# Reshaping a minibinder against a RelE/ParE family toxin

Target sequence: MTGKKKAGRSLDILWSDRAKDDLAAIGDYIAADNPRAAMQWVDKLISDIERAAAMPLAGRIVPEYADRRDIREVFRRTYRIVYRVRDEAIEVLTIFEGHRVFPEEAIDREK

Starting binder sequence: NEELVSSLARSPEEREELEKMLEKIEKIFSGEPDEEEVREFVDEFMDLLERLDKRVVISLYIVIIRIEYYKENPEVYEKIMKVLEEEEEEEQ

Predicted structure:
């Protein structure tokens, strides 16, 4: 509809409040035993998000919301990194271990 | 960012330490630090991790350093991570 193109440049990255909290909680969990490892692991996970911003539609459509082509995910080990694709940005919605129940409150029905 | 520190700090002493670290973060990301300045910053940050609640300090790292300040000066961030990686390899 608009004349804008996703011309291969990375989209901006927006962080929901929940996604920031999720990332901090994961970092805190790891840091109980090894704070340096926690910082490095978080950096790797954020790098995965940056890669998603460069190729937003390469992430898998989230199976719990298969009718939402704009809700995608990528994985880091057992963690699911869920984001919404927008015109000029991806919005990180939640990050959680895949054995846990999908946190449906992270998905906003309205934009 | 003062709101994050206020919510994280559990005592006036922790608040003071976190506010001092915020000033150091702002300073190093606003300049062109040499290698010694970066190592001193890393040492101070890791010392904070040993003295304060690790959850508090890791939250500061994630929200302030990696998410907020990285965008303003990714070169400084990369220097910090390089020092952290070098110290991990030395594991003495």
């Amino acid at each position: 509809m608009t004349g804008k193109k996703k011309a291969g440049r990375s989209l901006d990255i927006l962080w929901s409040d929940r996604a920031k909290d999720d990332l901090a909680a994961i970092g805190d969990y790891i840091a109980a035993d090894n704070p340096r490892a926690a910082m490095q692991w978080v950096d790797k996970l954020i790098s995965d998000i940056e890669r998603a911003a460069a190729m937003p539609l390469a992430g898998r459509i989230v199976p719990e919301y298969a009718d939402r082509r704009d809700i995608r995910e990528v994985f880091r080990r057992t963690y699911r990194i869920v984001y919404r694709v927008r015109d000029e940005a991806i919005e990180v919605l939640t990050i959680f271990e895949g054995h846990r129940v999908f946190p449906e409150e992270a998905i906003d029905r309205e934009k | 960012n003062e709101e994050l520190v206020s919510s994280l700090a559990r005592s006036p002493e922790e608040r003071e330490e976190l506010e001092k670290m915020l000033e150091k973060i702002e300073k190093i990301f606003s300049g062109e630090p040499d290698e010694e300045e970066v190592r001193e910053f890393v040492d101070e940050f890791m010392d904070l991790l040993e003295r304060l609640d690790k959850r508090v300090v890791i939250s500061l790292y994630i929200v302030i350093i990696r998410i907020e300040y990285y965008k303003e000066n990714p070169e400084v961030y990369e220097k910090i991570m390089k020092v952290l990686e070098e110290e991990e390899e030395e594991e003495q």

The target is a bacterial RelE/ParE family toxin from a type II toxin-antitoxin system. The site is a mostly helical surface running from its Lys20 to Glu50, plus Trp15 on a strand. Small and nonpolar residues such as Ala24, Gly27, Pro35, Met39 and Val42 lie among charged ones, including Asp21, Asp28, Arg36 and Asp43.

All structures and binding effects here come from computer models, not measurements. Each step makes substitutions in the template, the best binder so far. The first template is the 92-residue starting binder, which has no reliable placement on the toxin.

## E32D + R55S

What follows from shortening an acidic loop residue and putting serine in helix 4?

Prediction: The pair scores level with the template. Ser55 meets the toxin's Asp28 and hydrogen-bonds to it through the binder's backbone, while Asp32 finds no lasting partner. Neither substitution is kept.

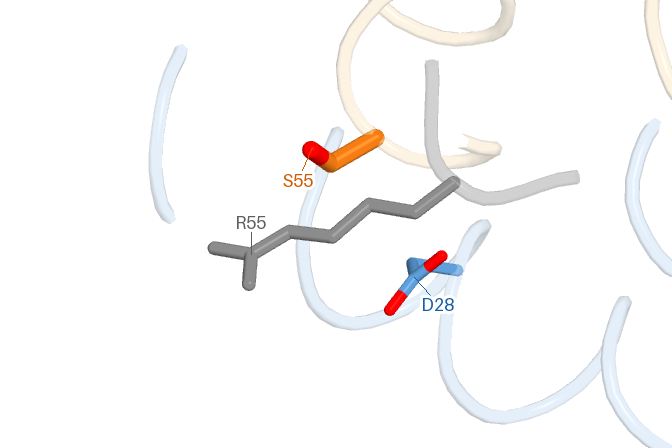
R55S beside the toxin's Asp28, with the old side chain gray, the new one orange and target residues blue. These views use one predicted model apiece and draw its polar contacts as dashes; the discussion ignores those that don't recur across predictions.

## L84R

How does arginine fare in place of a helix 5 leucine?

Prediction: It scores below the template and is dropped. Neither version docks reliably, so contacts cannot explain the decline.

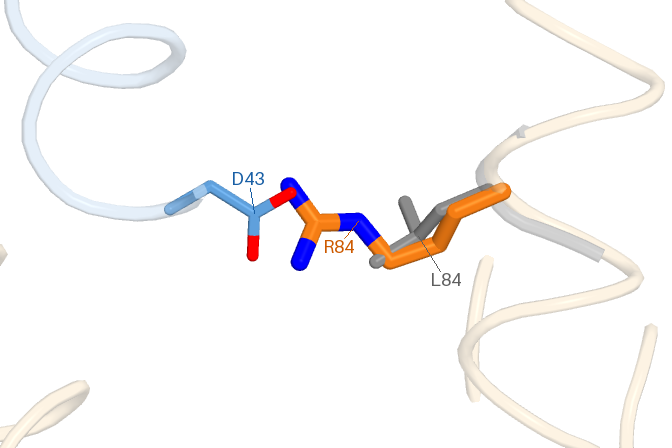
L84R near the toxin's Asp43, with the old binder laid onto the new pose.

## I62T + E85D

What about a polar residue in helix 4 and a shorter acid in helix 5?

Prediction: Binding is expected to stay about the same. The binder's placement remains uncertain, and the template stands.

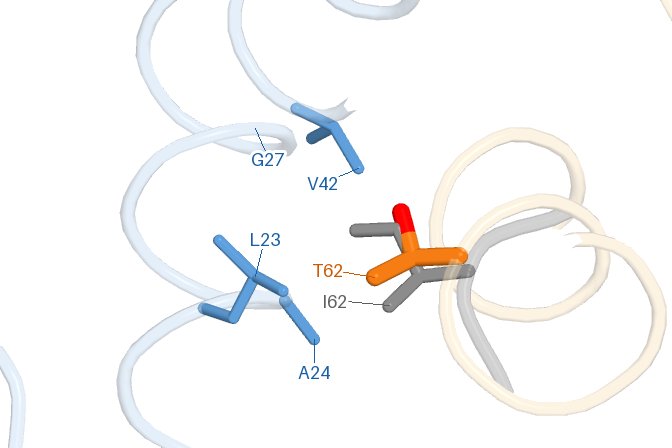
I62T with the toxin's Leu23, Ala24, Gly27 and Val42.

## I62L + E68I

What happens when helix 4 takes a leucine and trades an acid for isoleucine?

Prediction: The variant is predicted to bind more weakly and is discarded. With no dependable binding mode, there are no contacts to blame.

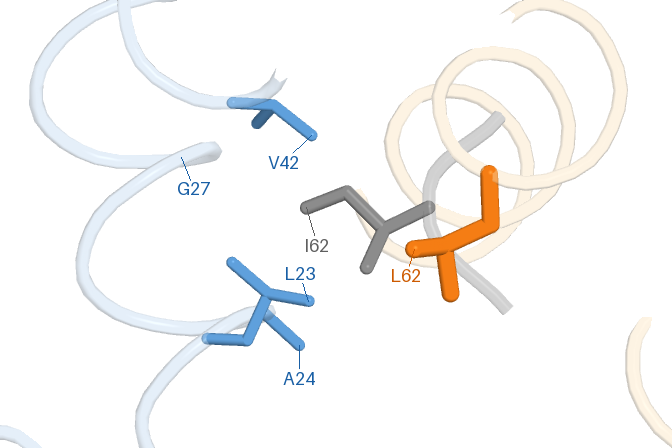
I62L with the toxin's Leu23, Ala24, Gly27 and Val42.

## V63Q

What does glutamine do in place of a helix 4 valine?

Prediction: It is predicted to boost binding greatly, and the variant becomes the template. The binder now settles on the toxin, yet Gln63 only grazes the toxin's Lys20, too little to explain the gain. Glutamine suits a helix better than branched valine and tolerates water, so the benefit may be indirect.

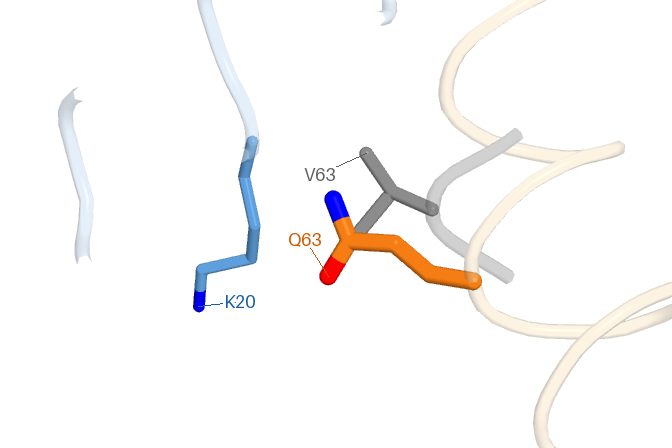
V63Q beside the toxin's Lys20.

## R66E + Y77W

What comes of reversing a charge in helix 4 and enlarging a ring in helix 5?

Prediction: Together they score below the template. The binder's Arg66 forms salt bridges with the toxin's Asp43 and Glu50, hydrogen-bonds to Ser47 and rests against Ile46. Glu66 retains only the Ile46 contact. Trp77 lies against Ile46 and Glu50 but gives up Tyr77's hydrogen bond to Asp43, which now bonds to the binder's Tyr61. This acidic patch probably prefers a positive partner, though the two effects cannot be separated. Both are rejected.

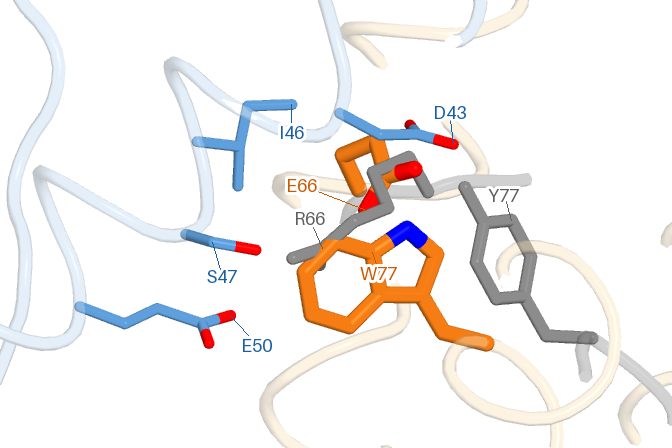
R66E + Y77W with the toxin's Asp43, Ile46, Ser47 and Glu50.

## L84V + E87P

How does the binder take a smaller helix 5 side chain and a proline in the following loop?

Prediction: It is predicted to bind more tightly, and both substitutions enter the template. Like leucine, Val84 touches the toxin's Arg36 and Met39 and makes a backbone hydrogen bond to Arg36. Position 87 has no persistent contact before or after. The binder's Met81 gains the toxin's Met39, while its Met46 loses Pro35. These small shifts offer no clear explanation.

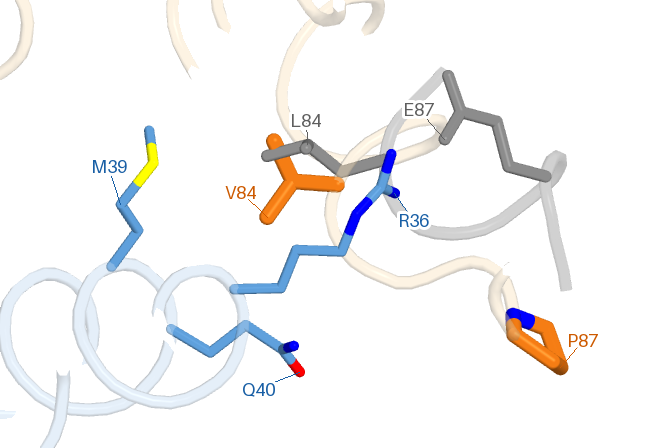
L84V + E87P with the toxin's Arg36, Met39 and Gln40.

## R55H + I58M

What do histidine and methionine bring to the start of helix 4?

Prediction: The pair scores above the template and is carried forward. Ile58 touches only the toxin's Gly27, whereas Met58 also reaches Ala38, Met39 and Val42. A longer, flexible side chain plausibly fills the room that glycine leaves. His55 keeps arginine's contacts with the toxin's Ala24, Ala25 and Asp28, and hydrogen-bonds to the side chain of Asp21 instead of its backbone. The binder's Lys54 also gains Asp28.

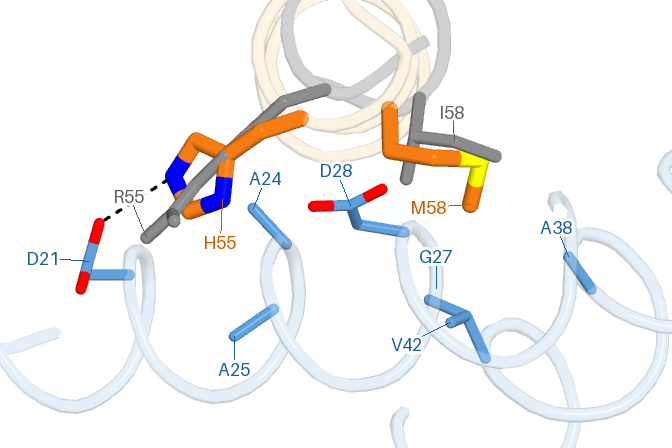
R55H + I58M with the toxin's Asp21, Ala24, Ala25, Gly27, Asp28, Ala38 and Val42.

## K54M + Q63H

What if helix 4 exchanges a lysine for methionine and its glutamine for histidine?

Prediction: This is predicted to diminish binding sharply, so the template stays. Met54 keeps lysine's contacts with the toxin's Ala31 and Ala32 but loses Asp28, and His63 leaves Lys20. The binder's His55 abandons Asp21, Ala24 and Ala25 and hydrogen-bonds to Asp28. Removing a positive charge beside that acid may contribute, though either substitution could be responsible.

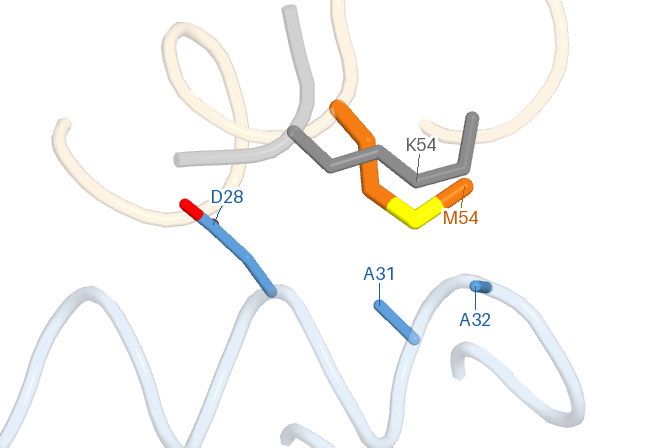
K54M with the toxin's Asp28, Ala31 and Ala32.

## P74I + E85H

How does helix 5 respond to isoleucine for proline and histidine for glutamate?

Prediction: The variant scores about even and is not adopted. Position 74 stays clear of the toxin. His85 still touches the toxin's Gln40 and removes the like-charge pairing of Glu85 with Asp43. However, the binder's Tyr61 loses its hydrogen bond to the toxin's Met39 backbone and Met81 loses Gln40, perhaps offsetting any relief.

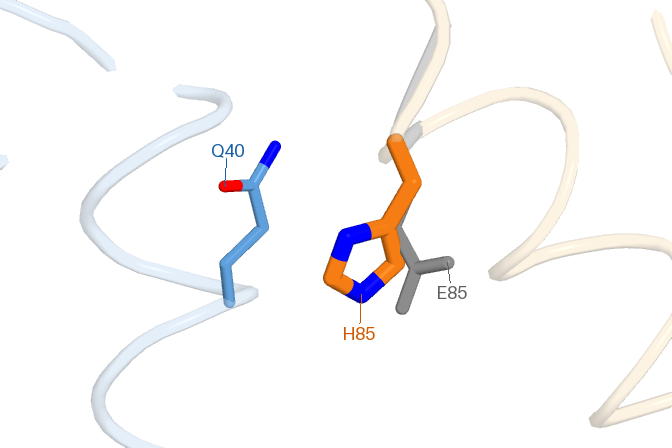
E85H beside the toxin's Gln40.

## L49R + Y61L

What is the effect of arginine in helix 3 together with leucine in helix 4?

Prediction: The design is predicted to bind much more weakly and is set aside. The binder's Tyr61 lies against the toxin's Met39 and Val42 and hydrogen-bonds to the Met39 backbone. Leu61, shorter and lacking a hydroxyl, does neither. Arg49 keeps leucine's contact with Pro35 and adds hydrogen bonds to the backbone of the toxin's Ala31 and Ala32. But the binder shifts, and its Lys54 loses Asp28, Ala31 and Ala32. The new bonds apparently cannot make up for the lost fit.

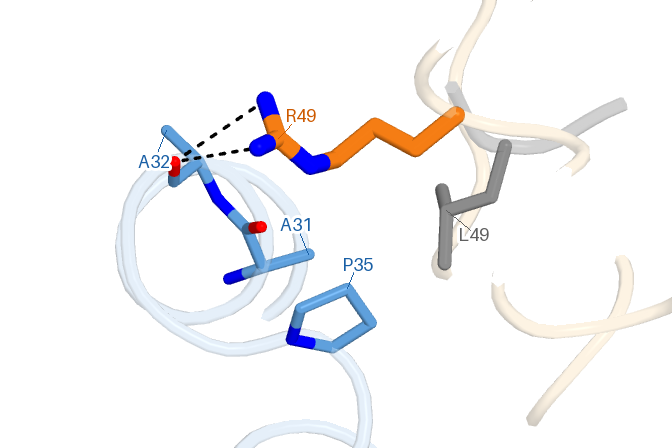
L49R with the toxin's Ala31, Ala32 and Pro35.

## H55R

What happens when position 55 returns to arginine?

Prediction: Modelled binding is essentially unchanged, and His55 stays. Both side chains cover the toxin's Ala24, Ala25 and Asp28 and hydrogen-bond to Asp21, arginine through that residue's backbone. Since this variant retains Met58, methionine probably supplies the gain from R55H + I58M.

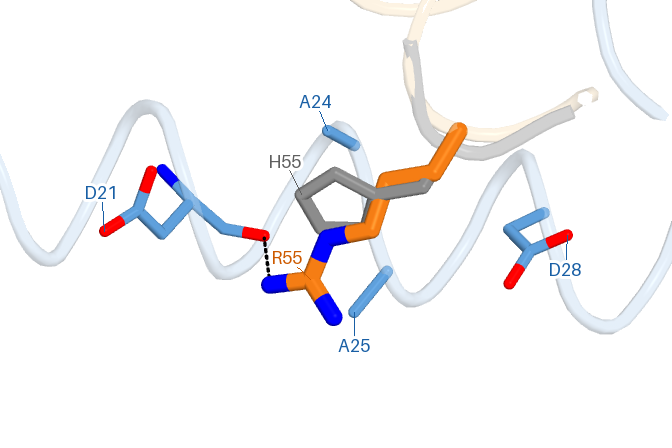
H55R with the toxin's Asp21, Ala24, Ala25 and Asp28.

## V42H + M81P

What results from histidine in helix 3 and proline in helix 5?

Prediction: The pair scores far below the template and is dropped. The binder's Val42 merely brushes the toxin's Arg36, while Met81 spans Met39, Gln40 and Asp43. After substitution, no reliable placement remains. Proline removes that reach and may kink the helix, but histidine could also disturb the binder's fold.

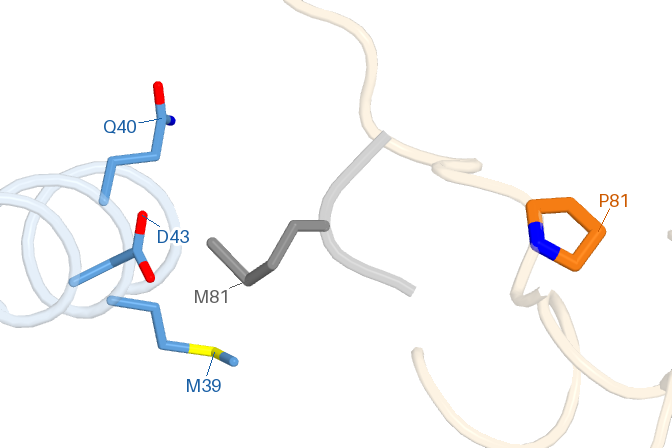
M81P with the toxin's Met39, Gln40 and Asp43, the variant laid onto the earlier design's pose.

## K54Y

How does tyrosine compare with lysine at position 54?

Prediction: It is predicted to diminish binding severely, so lysine remains. Tyr54 touches the toxin's Ala31 and Ala32 but not Asp28, and the binder's His55 again swings from Asp21 to Asp28, leaving Ala24 and Ala25. A single substitution thus reproduces the pattern of K54M + Q63H. Lysine probably fits because its carbon chain covers the alanines while its charge complements Asp28.

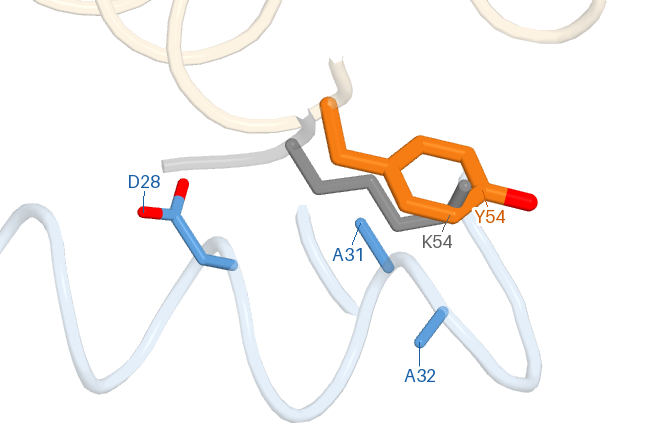
K54Y with the toxin's Asp28, Ala31 and Ala32.

## K54F + Y70I

What about phenylalanine at 54, with isoleucine at the far end of helix 4?

Prediction: Much weaker binding is expected, and neither is kept. The binder no longer docks convincingly. Its Tyr70 only skims the toxin's Glu50, whereas Lys54 engages Asp28, Ala31 and Ala32. The result agrees with a need for lysine, although Y70I may contribute.

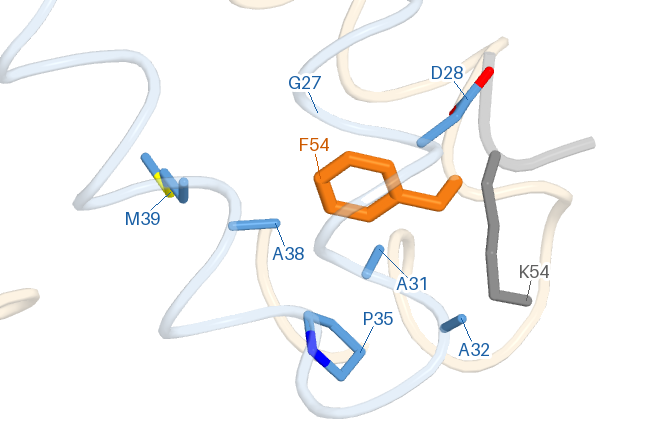
K54F with the toxin's Gly27, Asp28, Ala31, Ala32, Pro35, Ala38 and Met39.

## M58F

What does an aromatic ring do at position 58?

Prediction: It scores on a par with the template, which keeps methionine. Phe58 preserves the contacts with the toxin's Gly27, Ala38, Met39 and Val42 and adds Ala24 and Ala31. Meanwhile, the binder's Tyr61 loses its hydrogen bond, its Lys54 loses Ala32 and its Met46 loses Pro35. The ring seems to fit at some cost to its neighbors.

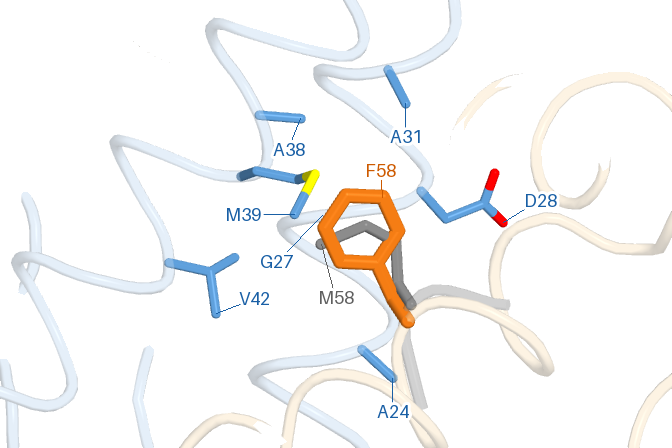
M58F with the toxin's Ala24, Gly27, Asp28, Ala31, Ala38, Met39 and Val42.

## Y61L + I62K

How do leucine and lysine fare in the middle of helix 4?

Prediction: They score far below the template and are rejected. The binder's Ile62 sits against the toxin's Leu23, Ala24 and Val42, next to Tyr61 on Met39 and Val42. The variant has no trustworthy binding mode. A charge on this nonpolar patch is probably costly, as is losing the tyrosine, but neither is tested alone.

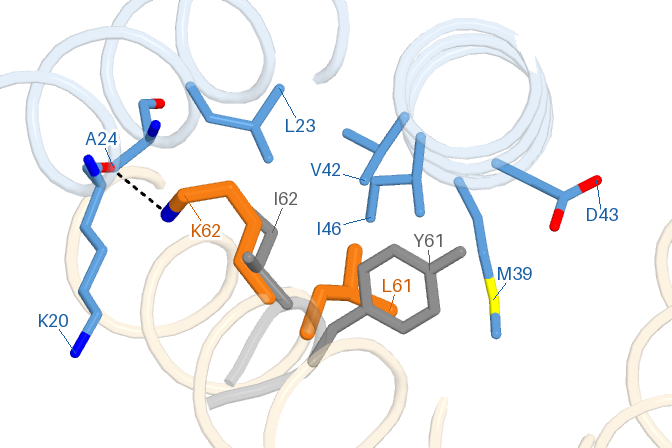
Y61L + I62K with the toxin's Lys20, Leu23, Ala24, Met39, Val42, Asp43 and Ile46.

## Y69M

What changes when methionine replaces Tyr69 in helix 4?

Prediction: Computed binding hardly moves, and the template stands. Neither side chain keeps hold of the toxin, which likely explains the indifference.

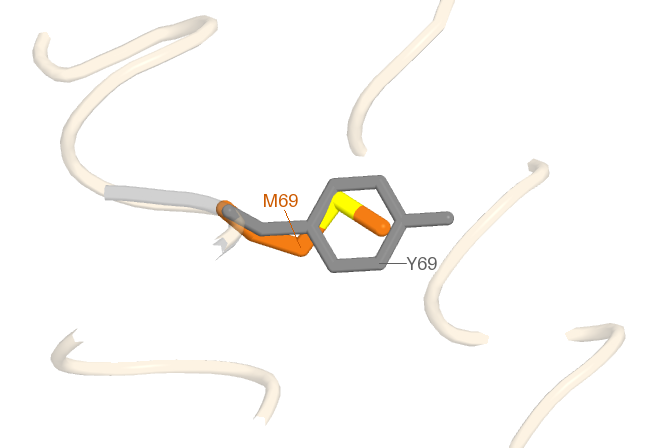
Y69M, with no target residue close enough to be drawn.

## L49A + E85T

What follows from smaller side chains in helices 3 and 5?

Prediction: The pair is predicted to diminish binding greatly and is discarded. Ala49 still touches the toxin's Pro35, and Thr85 still touches Gln40. Elsewhere, the binder's Met46 loses Pro35, Lys54 loses Asp28, and His55 switches from Asp21 to Asp28. Because position 85 tolerates histidine, the loss of leucine's bulk is the likelier cause, though this remains an inference.

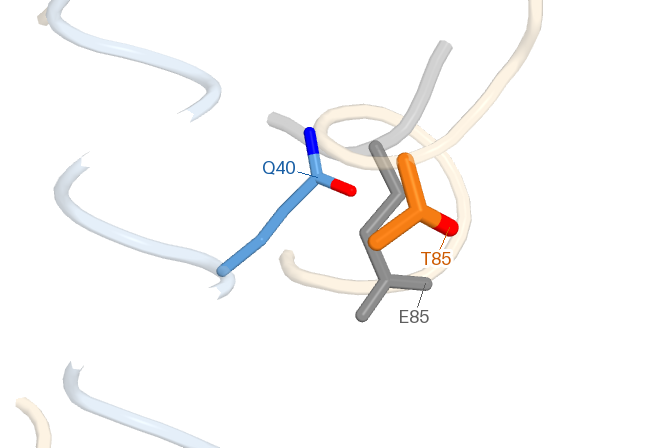
E85T beside the toxin's Gln40.

## The resulting design

The best design carries R55H + I58M + V63Q + L84V + E87P. It scores far above the starting binder, and its interface is modelled with confidence.

Final binder sequence: NEELVSSLARSPEEREELEKMLEKIEKIFSGEPDEEEVREFVDEFMDLLERLDKHVVMSLYIQIIRIEYYKENPEVYEKIMKVVEEPEEEEQ

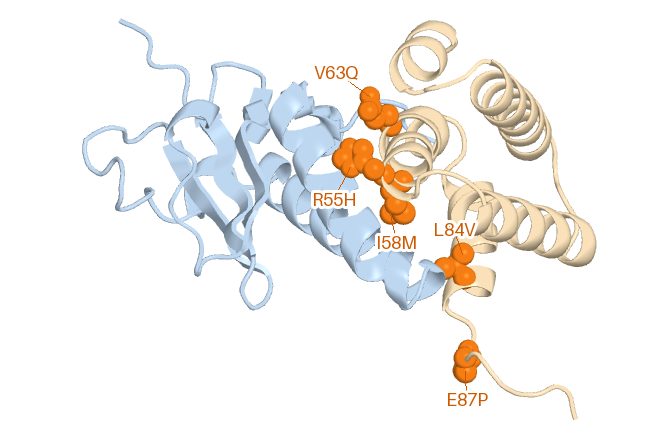
The whole final complex, with the target pale blue, the binder pale orange and side chains that differ from the start as orange spheres.

## What does this target want from a binder?

The predictions favor a nonpolar center carried by the binder's helix 4. Position 58 suits methionine or phenylalanine, large enough to reach across the toxin's Gly27 to Ala38, Met39 and Val42. Ile62 covers the toxin's Leu23, Ala24 and Val42, and Tyr61 combines packing with a hydrogen bond to the Met39 backbone. From the flanking helices, the binder's Phe45, Met46, Leu49, Met81 and Val84 enclose the toxin's Pro35 and Met39.

Around that center, the models favor positive or hydrogen-bonding partners for the toxin's acids: Lys54 for Asp28, histidine or arginine at 55 for Asp21, Arg66 for Asp43 and Glu50, and Tyr77 for Asp43. The binder's Glu88 pairs with the toxin's Arg36. Glutamine at 63 brings a large predicted gain over valine despite its slight contact, while positions 69, 74 and 85 appear more permissive.

The clearest thing to avoid is an uncharged replacement for Lys54. Paired substitutions also caution against an acid at 66, a charge at 62, proline at 81, and giving up Tyr61 or Leu49. Extra contacts at one position are not predicted to help when neighboring residues lose theirs.